# Antibody Fv substitutions against an HTH crp-type domain-containing protein from Corynebacterium glutamicum

Target, its residues cited without a prefix: MQQHPTSTVEQRVAAALQHLDAKLGQIRQDGSSLLQVRLRRDDVAGMAGTTVESASRAMARMKKTGVIDSGREWIAITNHQALADLVAGL

Starting Fv, numbered sequentially along each heavy (H:) and light (L:) chain: VH: QVQLVESGGGVVKPGGSLRVSCVVSGFTFSSYDMHWVRQAPGKGLEWVSSIDEDGDDINYAESVKGRFTISRDNAKNSLYLQMNSLRAEDTAVYYCARLAGGSSSSQREAPWGQGTLVTVSS VL: QAVVTQPPSVSGAPGQRVIISCTGSGSNSGRVFLVHWYQQLPGTAPKLLIYGNSNRASGVPDRFSGSKSGTSASLAITGLQAEDEADYYCQSFLLSGRVVFGGGTKLTVL

Backbone model:
């Protein structure tokens, strides 16, 4: 329970990614964290308590802004502070 | 070979309505987010609205939200902007564009049309 | 709301180097943004120059380069030529799904 009773999908997806980073993230030389796991969009959606469509939209926005990057079987957190700010609703 | 051709611009009075259109060729229209960006005479670029491939993620600039509606018809390779309750400050050239997105090397092109002029004048 | 700020104008002599800045400010100042650069020649539509902070678009000469450090991105143009006289815009996506353009920088070649 990380914010007011009506946390947004974006906040919950960001919190899910932050949680995964803490558990599984591998820090690269450029300071980004790489999640080299077979995580499906369903898994992130389930952790965030939302639909696959909504989670996918949130992640696409995070990718366009440079908060994350992603490929077929990986997610990278390219800016940890921006992810934390998203969680906080800023 | 890539072409984005806007049409439907013109002169309209404040409070009026206008629909501008963009017909696309030379790339797979249905695979890309599309944008409307406007430029008032002598001014800079102002983003207006976006729509994703399927029309599921639609966004508006605060200045136009509630007045403008973006839509697309993938079968016709066409992008639309319905503009209602027009104001003098909406006077601009309206561009249909594909914007650069992400950090991927596959994002090497962001084609724009030549624009259509909308003039809101009493 | 996030804002990106550019100087209104820069100038340089032929052959010189100029730098155009794009600085994030407002509530997400100092946070991440991924910056793209467009060139607008007089009377024409904008053309993509740099994407993803530092990658040149197709057909763009290597005398154009982009970089980003902290809250600030830069477009550098070396070997300045008369045809570089144009307006230059930076652009980013916001987490809300909205898009922001800088106010534009007019480059004058002396």
């Amino acid at each position: 329970m990380q914010q007011h009773p009506t946390s947004t999908v974006e906040q919950r997806v960001a919190a899910a990614l932050q949680h995964l980073d803490a558990k599984l993230g591998q820090i690269r030389q450029d300071g980004s964290s790489l999640l080299q796991v077979r995580l499906r969009r369903d898994d992130v959606a389930g952790m965030a308590g939302t639909t696959v469509e909504s989670a996918s939209r949130a992640m696409a926005r995070m990718k366009k802004t440079g908060v994350i990057d992603s490929g077929r079987e990986w997610i990278a957190i390219t800016n940890h502070q921006a992810l934390a700010d998203l969680v906080a609703g800023l | 070979q890539v072409q984005l051709v806007e049409s439907g611009g013109g002169v309209v009075k404040p409070g009026g309505s206008l629909r501008v259109s963009c017909v696309v060729s030379g790339f797979t229209f249905s695979s890309y987010d599309m944008h409307w960006v406007r430029q008032a005479p002598g001014k800079g670029l102002e983003w207006v609205s976006s729509i994703d491939e399927d029309g599921d993620d639609i966004n508006y600039a605060e200045s136009v939200k509630g007045r403008f509606t973006i839509s697309r018809d993938n079968a016709k390779n066409s992008l639309y902007l319905q503009m209602n309750s027009l104001r003098a400050e909406d006077t601009a050239v309206y561009y249909c564009a594909r914007l650069a997105g992400g950090s991927s090397s596959s994002q090497r092109e962001a084609p724009w049309g030549q624009g259509t002029l909308v003039t809101v004048s009493s | 709301q996030a804002v990106v700020t550019q100087p209104p104008s820069v100038s340089g002599a032929p052959g010189q180097r100029v730098i155009i800045s794009c600085t994030g400010s407002g509530s997400n100042s100092g946070r991440v943004f991924l910056v793209h650069w467009y060139q607008q020649l007089p009377g024409t539509a904008p053309k993509l120059l740099i994407y993803g902070n530092s990658n040149r678009a197709s057909g763009v000469p290597d005398r154009f380069s982009g970089s980003k450090s902290g809250t600030s991105a830069s477009l550098a143009i070396t070997g300045l030529q008369a045809e570089d006289e144009a307006d230059y815009y930076c652009q980013s996506f916001l987490l809300s799904g909205r898009v922001v353009f800088g106010g534009g920088t007019k480059l004058t070649v002396l």

All structures and binding outcomes here are computational predictions, and none comes from an assay.

## H:57 D to W, L:33 F to Y

The variant with D to W at position H:57 and F to Y at position L:33 scores above the starting design and becomes the incumbent.

In CDR-H2, H:D57 lay against R57 and formed a salt bridge with R61, whereas H:W57 packs against R61. In CDR-L1, L:F33 only grazed T65, but L:Y33 rests on N79 and A82 and hydrogen-bonds to D85, as its added hydroxyl allows. Elsewhere, L:N28 meets L90, and L:S96 loses a backbone hydrogen bond to R61. Either substitution could account for the gain.

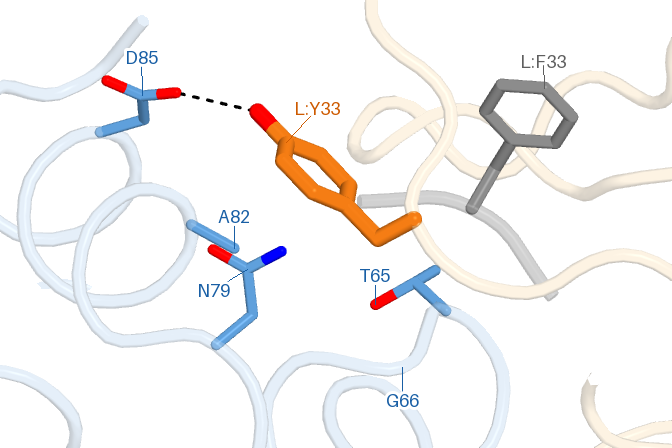
F to Y at position L:33 near T65, N79, A82 and D85, with the old side chain gray, the new one orange and target residues blue. Each close-up shows one of several predicted models, with close polar atoms joined by dashes; a bond that most other predictions lack is treated as absent in the text.

## H:104 S to E, L:33 Y to L

Combining S to E at position H:104 with Y to L at position L:33 is predicted to weaken binding relative to the incumbent.

No reliable pose emerges, so explanations are tentative. H:S104, in CDR-H3, sat at the fringe of K63 and D69, and glutamate might repel the latter. Leucine cannot supply the hydrogen bond from L:Y33 to D85.

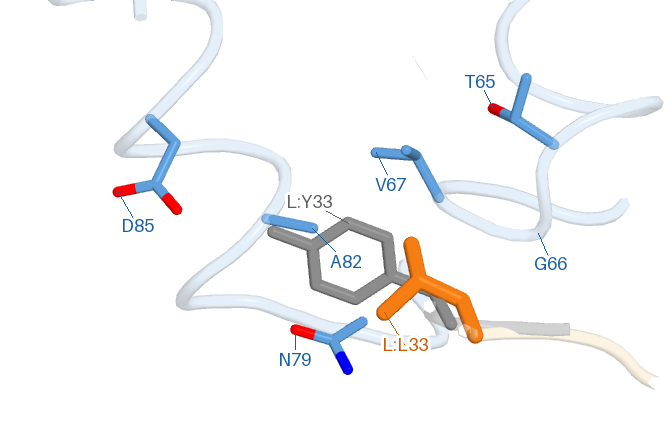
Y to L at position L:33, beside N79, A82 and D85.

## H:56 D to N, L:95 L to W

With D to N at position H:56 and L to W at position L:95, the variant scores far below the incumbent.

Neutral asparagine cannot keep the salt bridge between H:D56 and R57. In CDR-L3, L:L95 packed against L86, where tryptophan may be too bulky. The variant's placement is too uncertain to confirm either idea.

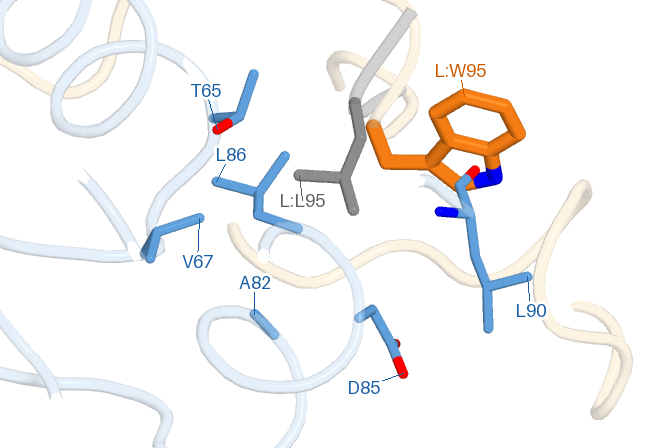
L to W at position L:95 near T65, V67 and L86, with the variant overlaid on the earlier design's pose.

## L:33 Y to F, L:34 L to F

Substituting Y to F at position L:33 and L to F at position L:34 is predicted to diminish binding sharply.

The first removes the hydroxyl suited to D85. The second puts a rigid ring where L:L34 fitted against T65 and G66, possibly crowding them. The model finds no dependable arrangement for the complex.

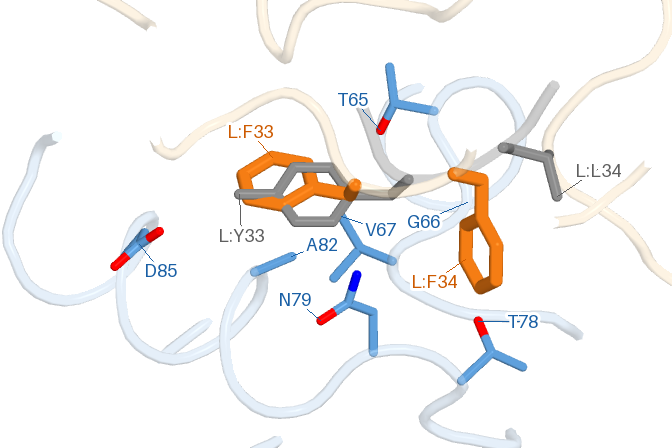
Y to F at position L:33 and L to F at position L:34, near T65, G66, N79 and D85.

## H:52 D to N, L:94 L to M

The pairing of D to N at position H:52 and L to M at position L:94 greatly underperforms the incumbent in silico.

H:D52 only brushed R61, as L:L94 did T65, and the new pose is unresolved. These marginal contacts do not explain the drop, though losing a negative charge near a basic surface might contribute.

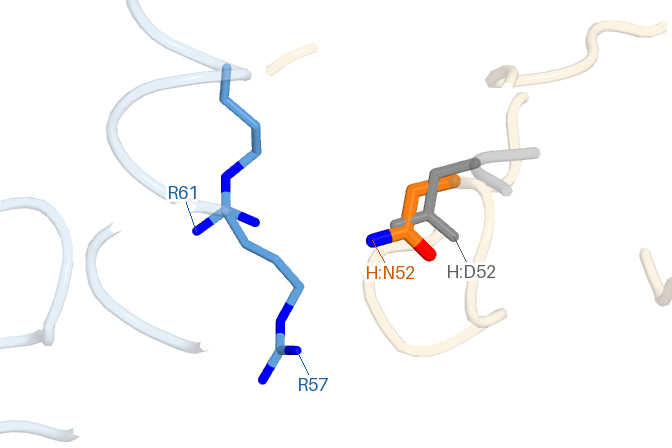
D to N at position H:52, near R57 and R61.

## H:101 G to F, L:31 R to I

A variant carrying G to F at position H:101 and R to I at position L:31 is predicted to bind much more weakly.

H:G101 lay just within reach of K64, and a phenyl ring may overfill that space. Isoleucine forfeits the salt bridge from L:R31 to D85. Without a trustworthy pose, both remain possible causes.

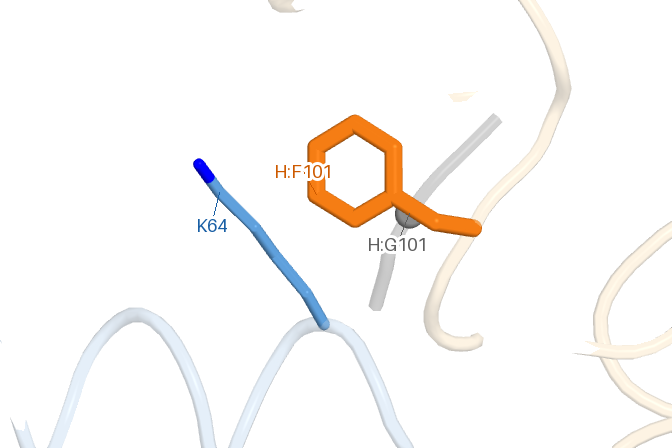
G to F at position H:101, next to K64.

## H:102 G to L, L:95 L to F

Together, G to L at position H:102 and L to F at position L:95 score well below the incumbent.

H:G102 skirted K63 and K64, and leucine may restrict the loop there. An aromatic again replaces the leucine against L86, and again no convincing pose results. This suggests limited room, although neither aromatic is tested alone.

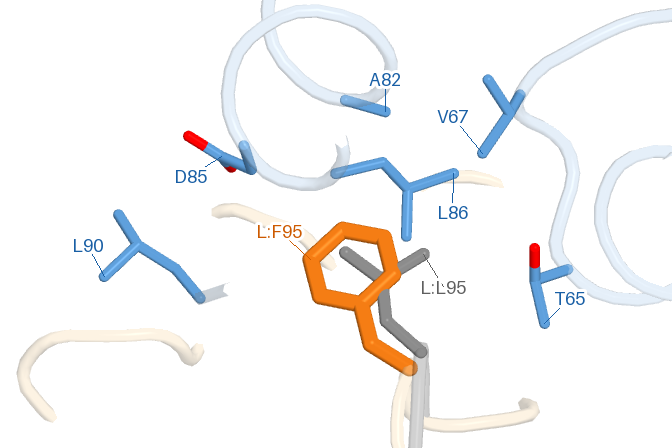
L to F at position L:95 near T65, V67 and L86, superimposed on the earlier design's pose.

## H:57 W to E, L:33 Y to R

Introducing W to E at position H:57 and Y to R at position L:33 is predicted to weaken binding substantially.

Glutamate could in principle pair with R61, and arginine with D85, but the variant cannot be placed reliably. Complementary charges apparently do not replace the rings that packed against R61 and against N79 and A82.

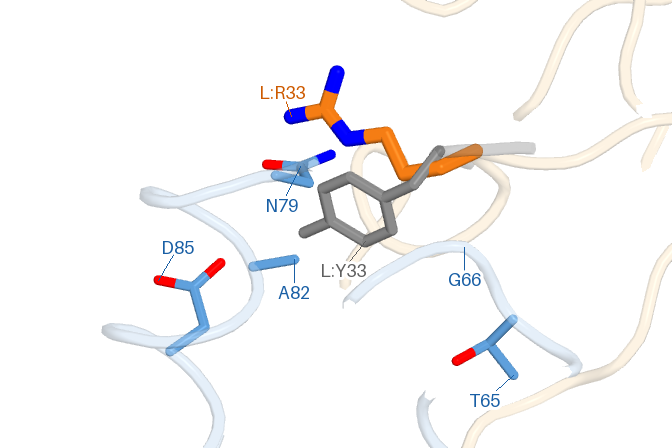
Y to R at position L:33, facing N79, A82 and D85.

## H:57 W to R, L:33 Y to F

With W to R at position H:57 and Y to F at position L:33, the variant underperforms in silico by a wide margin.

Arginine brings a like charge to where tryptophan covered R61, and phenylalanine offers D85 no hydrogen bond. Both are plausible costs, but the binding geometry is uncertain.

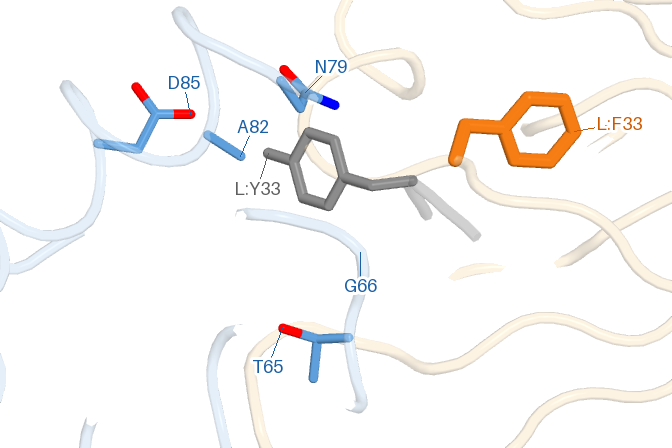
Y to F at position L:33, alongside N79, A82 and D85.

## H:33 D to T, L:93 F to I

The combination of D to T at position H:33 and F to I at position L:93 is predicted to boost binding greatly, and becomes the incumbent.

In CDR-H1, H:D33 formed a salt bridge with K64, which H:T33 hardly reaches. L:F93 packed against K64 and T65, while the smaller L:I93 keeps only T65. K64 now forms salt bridges with H:D52 and H:E53, so the substitutions may jointly free it to settle between these acids. H:D56 also gains a backbone hydrogen bond to R61, while L:L34 loses its packing against G66.

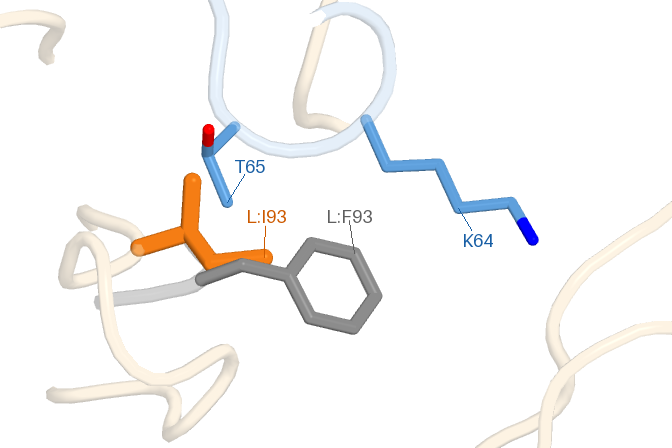
F to I at position L:93, beside K64 and T65.

## H:101 G to L, H:103 S to T

Making G to L at position H:101 and S to T at position H:103 leaves predicted binding about level, and the incumbent stays.

H:L101 adds packing against K64. However, H:S103 lay against K63, bonded to it backbone to backbone and hydrogen-bonded to D69, whereas H:T103 merely grazes D69. H:T33 gains a hydrogen bond to K64 as H:D52 loses its salt bridge. Gains and losses plausibly cancel.

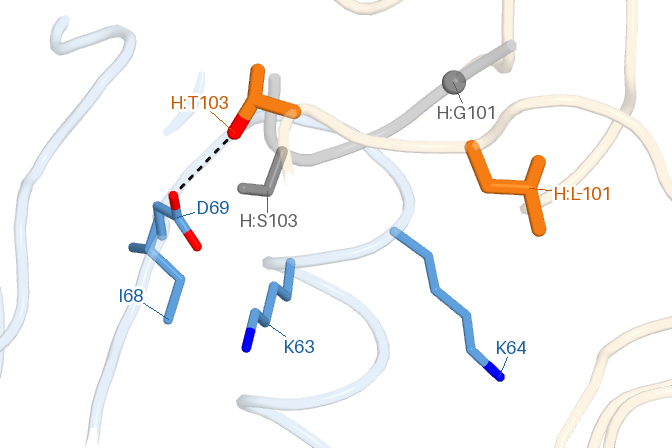
G to L at position H:101 and S to T at position H:103, near K63, K64 and D69.

## H:52 D to I, H:102 G to N

The variant with D to I at position H:52 and G to N at position H:102 scores far below the incumbent.

Isoleucine gives up the salt bridge and scarcely meets K64. H:N102 trades glycine's backbone hydrogen bond with K64 for packing and a hydrogen bond at T65. Backbone bonds from H:D56 and H:S103 also vanish, as does H:W57 packing against K64. A new hydrogen bond from H:T33 to K64 seems a poor replacement for the charge pair.

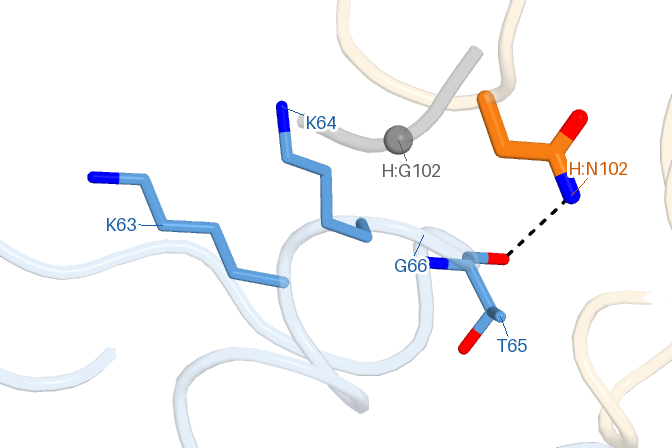
G to N at position H:102, near K63, K64, T65 and G66.

## H:103 S to N, L:93 I to H

Pairing S to N at position H:103 with I to H at position L:93 is predicted to diminish binding.

H:N103 loses serine's contacts with K63 and D69 and only brushes T78. L:H93 packs against T65 as isoleucine did, and H:T33 gains a hydrogen bond to K64. The clearest loss is at H:103, though polar histidine may also cost something.

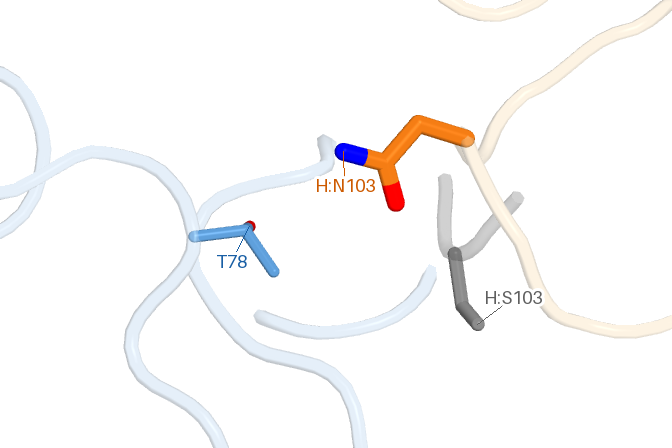
S to N at position H:103 near T78, with the old binder overlaid on the new pose.

## H:57 W to D, H:102 G to P

With W to D at position H:57 and G to P at position H:102, the Fv is predicted to bind far more weakly.

Aspartate cannot match a ring that now spans R61, K64 and T65. Proline stiffens the backbone and removes its amide hydrogen where glycine bonded to K64. No credible pose is available to test these explanations.

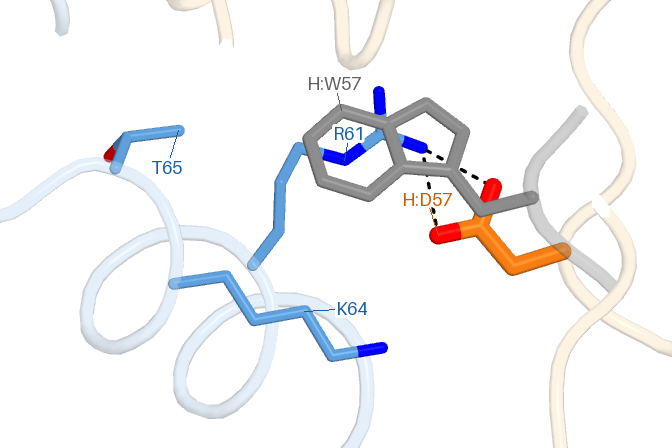
W to D at position H:57, opposite R61, K64 and T65.

## H:101 G to V, L:34 L to N

Substituting G to V at position H:101 and L to N at position L:34 outperforms the incumbent in silico, and both are kept.

H:V101 packs against K64 and T65, where glycine made little contact. L:L34 only skimmed G66, but the amide of L:N34 suits this polar spot, hydrogen-bonding to the G66 backbone and N79. H:S104 now hydrogen-bonds to D69, and H:D52 adds packing against K64. Together these appear to outweigh lost backbone bonds from H:D56, H:G102 and H:S103.

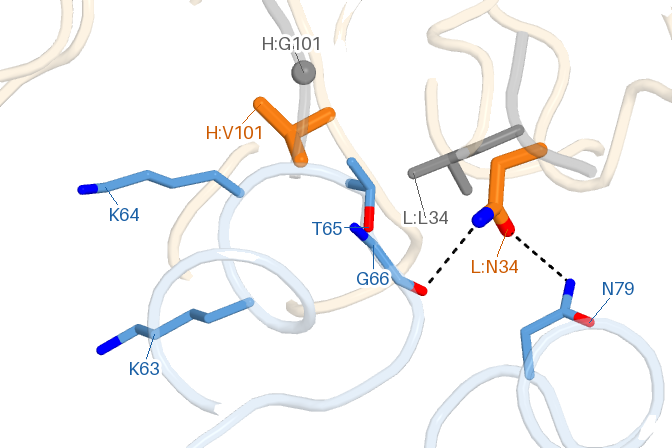
G to V at position H:101 and L to N at position L:34, near K64, T65, G66 and N79.

## The final design

The last variant is the best overall. It carries H:T33, H:W57, H:V101, L:Y33, L:N34 and L:I93, scores far above the start and has a confidently modelled interface.

Its sequence: VH: QVQLVESGGGVVKPGGSLRVSCVVSGFTFSSYTMHWVRQAPGKGLEWVSSIDEDGDWINYAESVKGRFTISRDNAKNSLYLQMNSLRAEDTAVYYCARLAVGSSSSQREAPWGQGTLVTVSS VL: QAVVTQPPSVSGAPGQRVIISCTGSGSNSGRVYNVHWYQQLPGTAPKLLIYGNSNRASGVPDRFSGSKSGTSASLAITGLQAEDEADYYCQSILLSGRVVFGGGTKLTVL

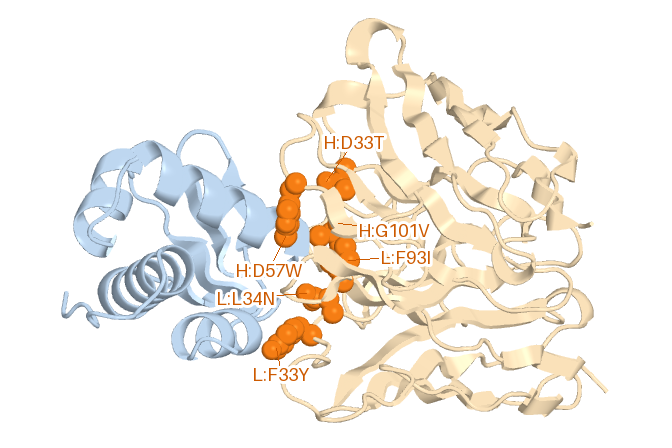
The final complex, with the target pale blue, the binder pale orange and side chains that differ from the start as orange spheres.

## What the predictions favor against this target

Around K64, the predictions favor acids at H:52 and H:53, with nonpolar packing nearby: tryptophan at H:57 across R61, K64 and T65, valine at H:101 against K64 and T65, and isoleucine at L:93 against T65. Neutral threonine at H:33 accompanies this arrangement, and serine at H:104 bonds to D69.

Along the light chain, they favor arginine at L:31 and tyrosine at L:33 for D85, with the ring also covering Q81 and A82. Asparagine at L:34 serves G66 and N79, leucine at L:95 meets L86, and L:N28 rests against L90.

They disfavor replacing L:Y33, L:R31, H:D52 or H:G102, charged residues at H:57, and aromatics at L:34, L:95 or H:101. Since every variant carries two substitutions, these preferences are inferred from pairs, and no single substitution's contribution is established.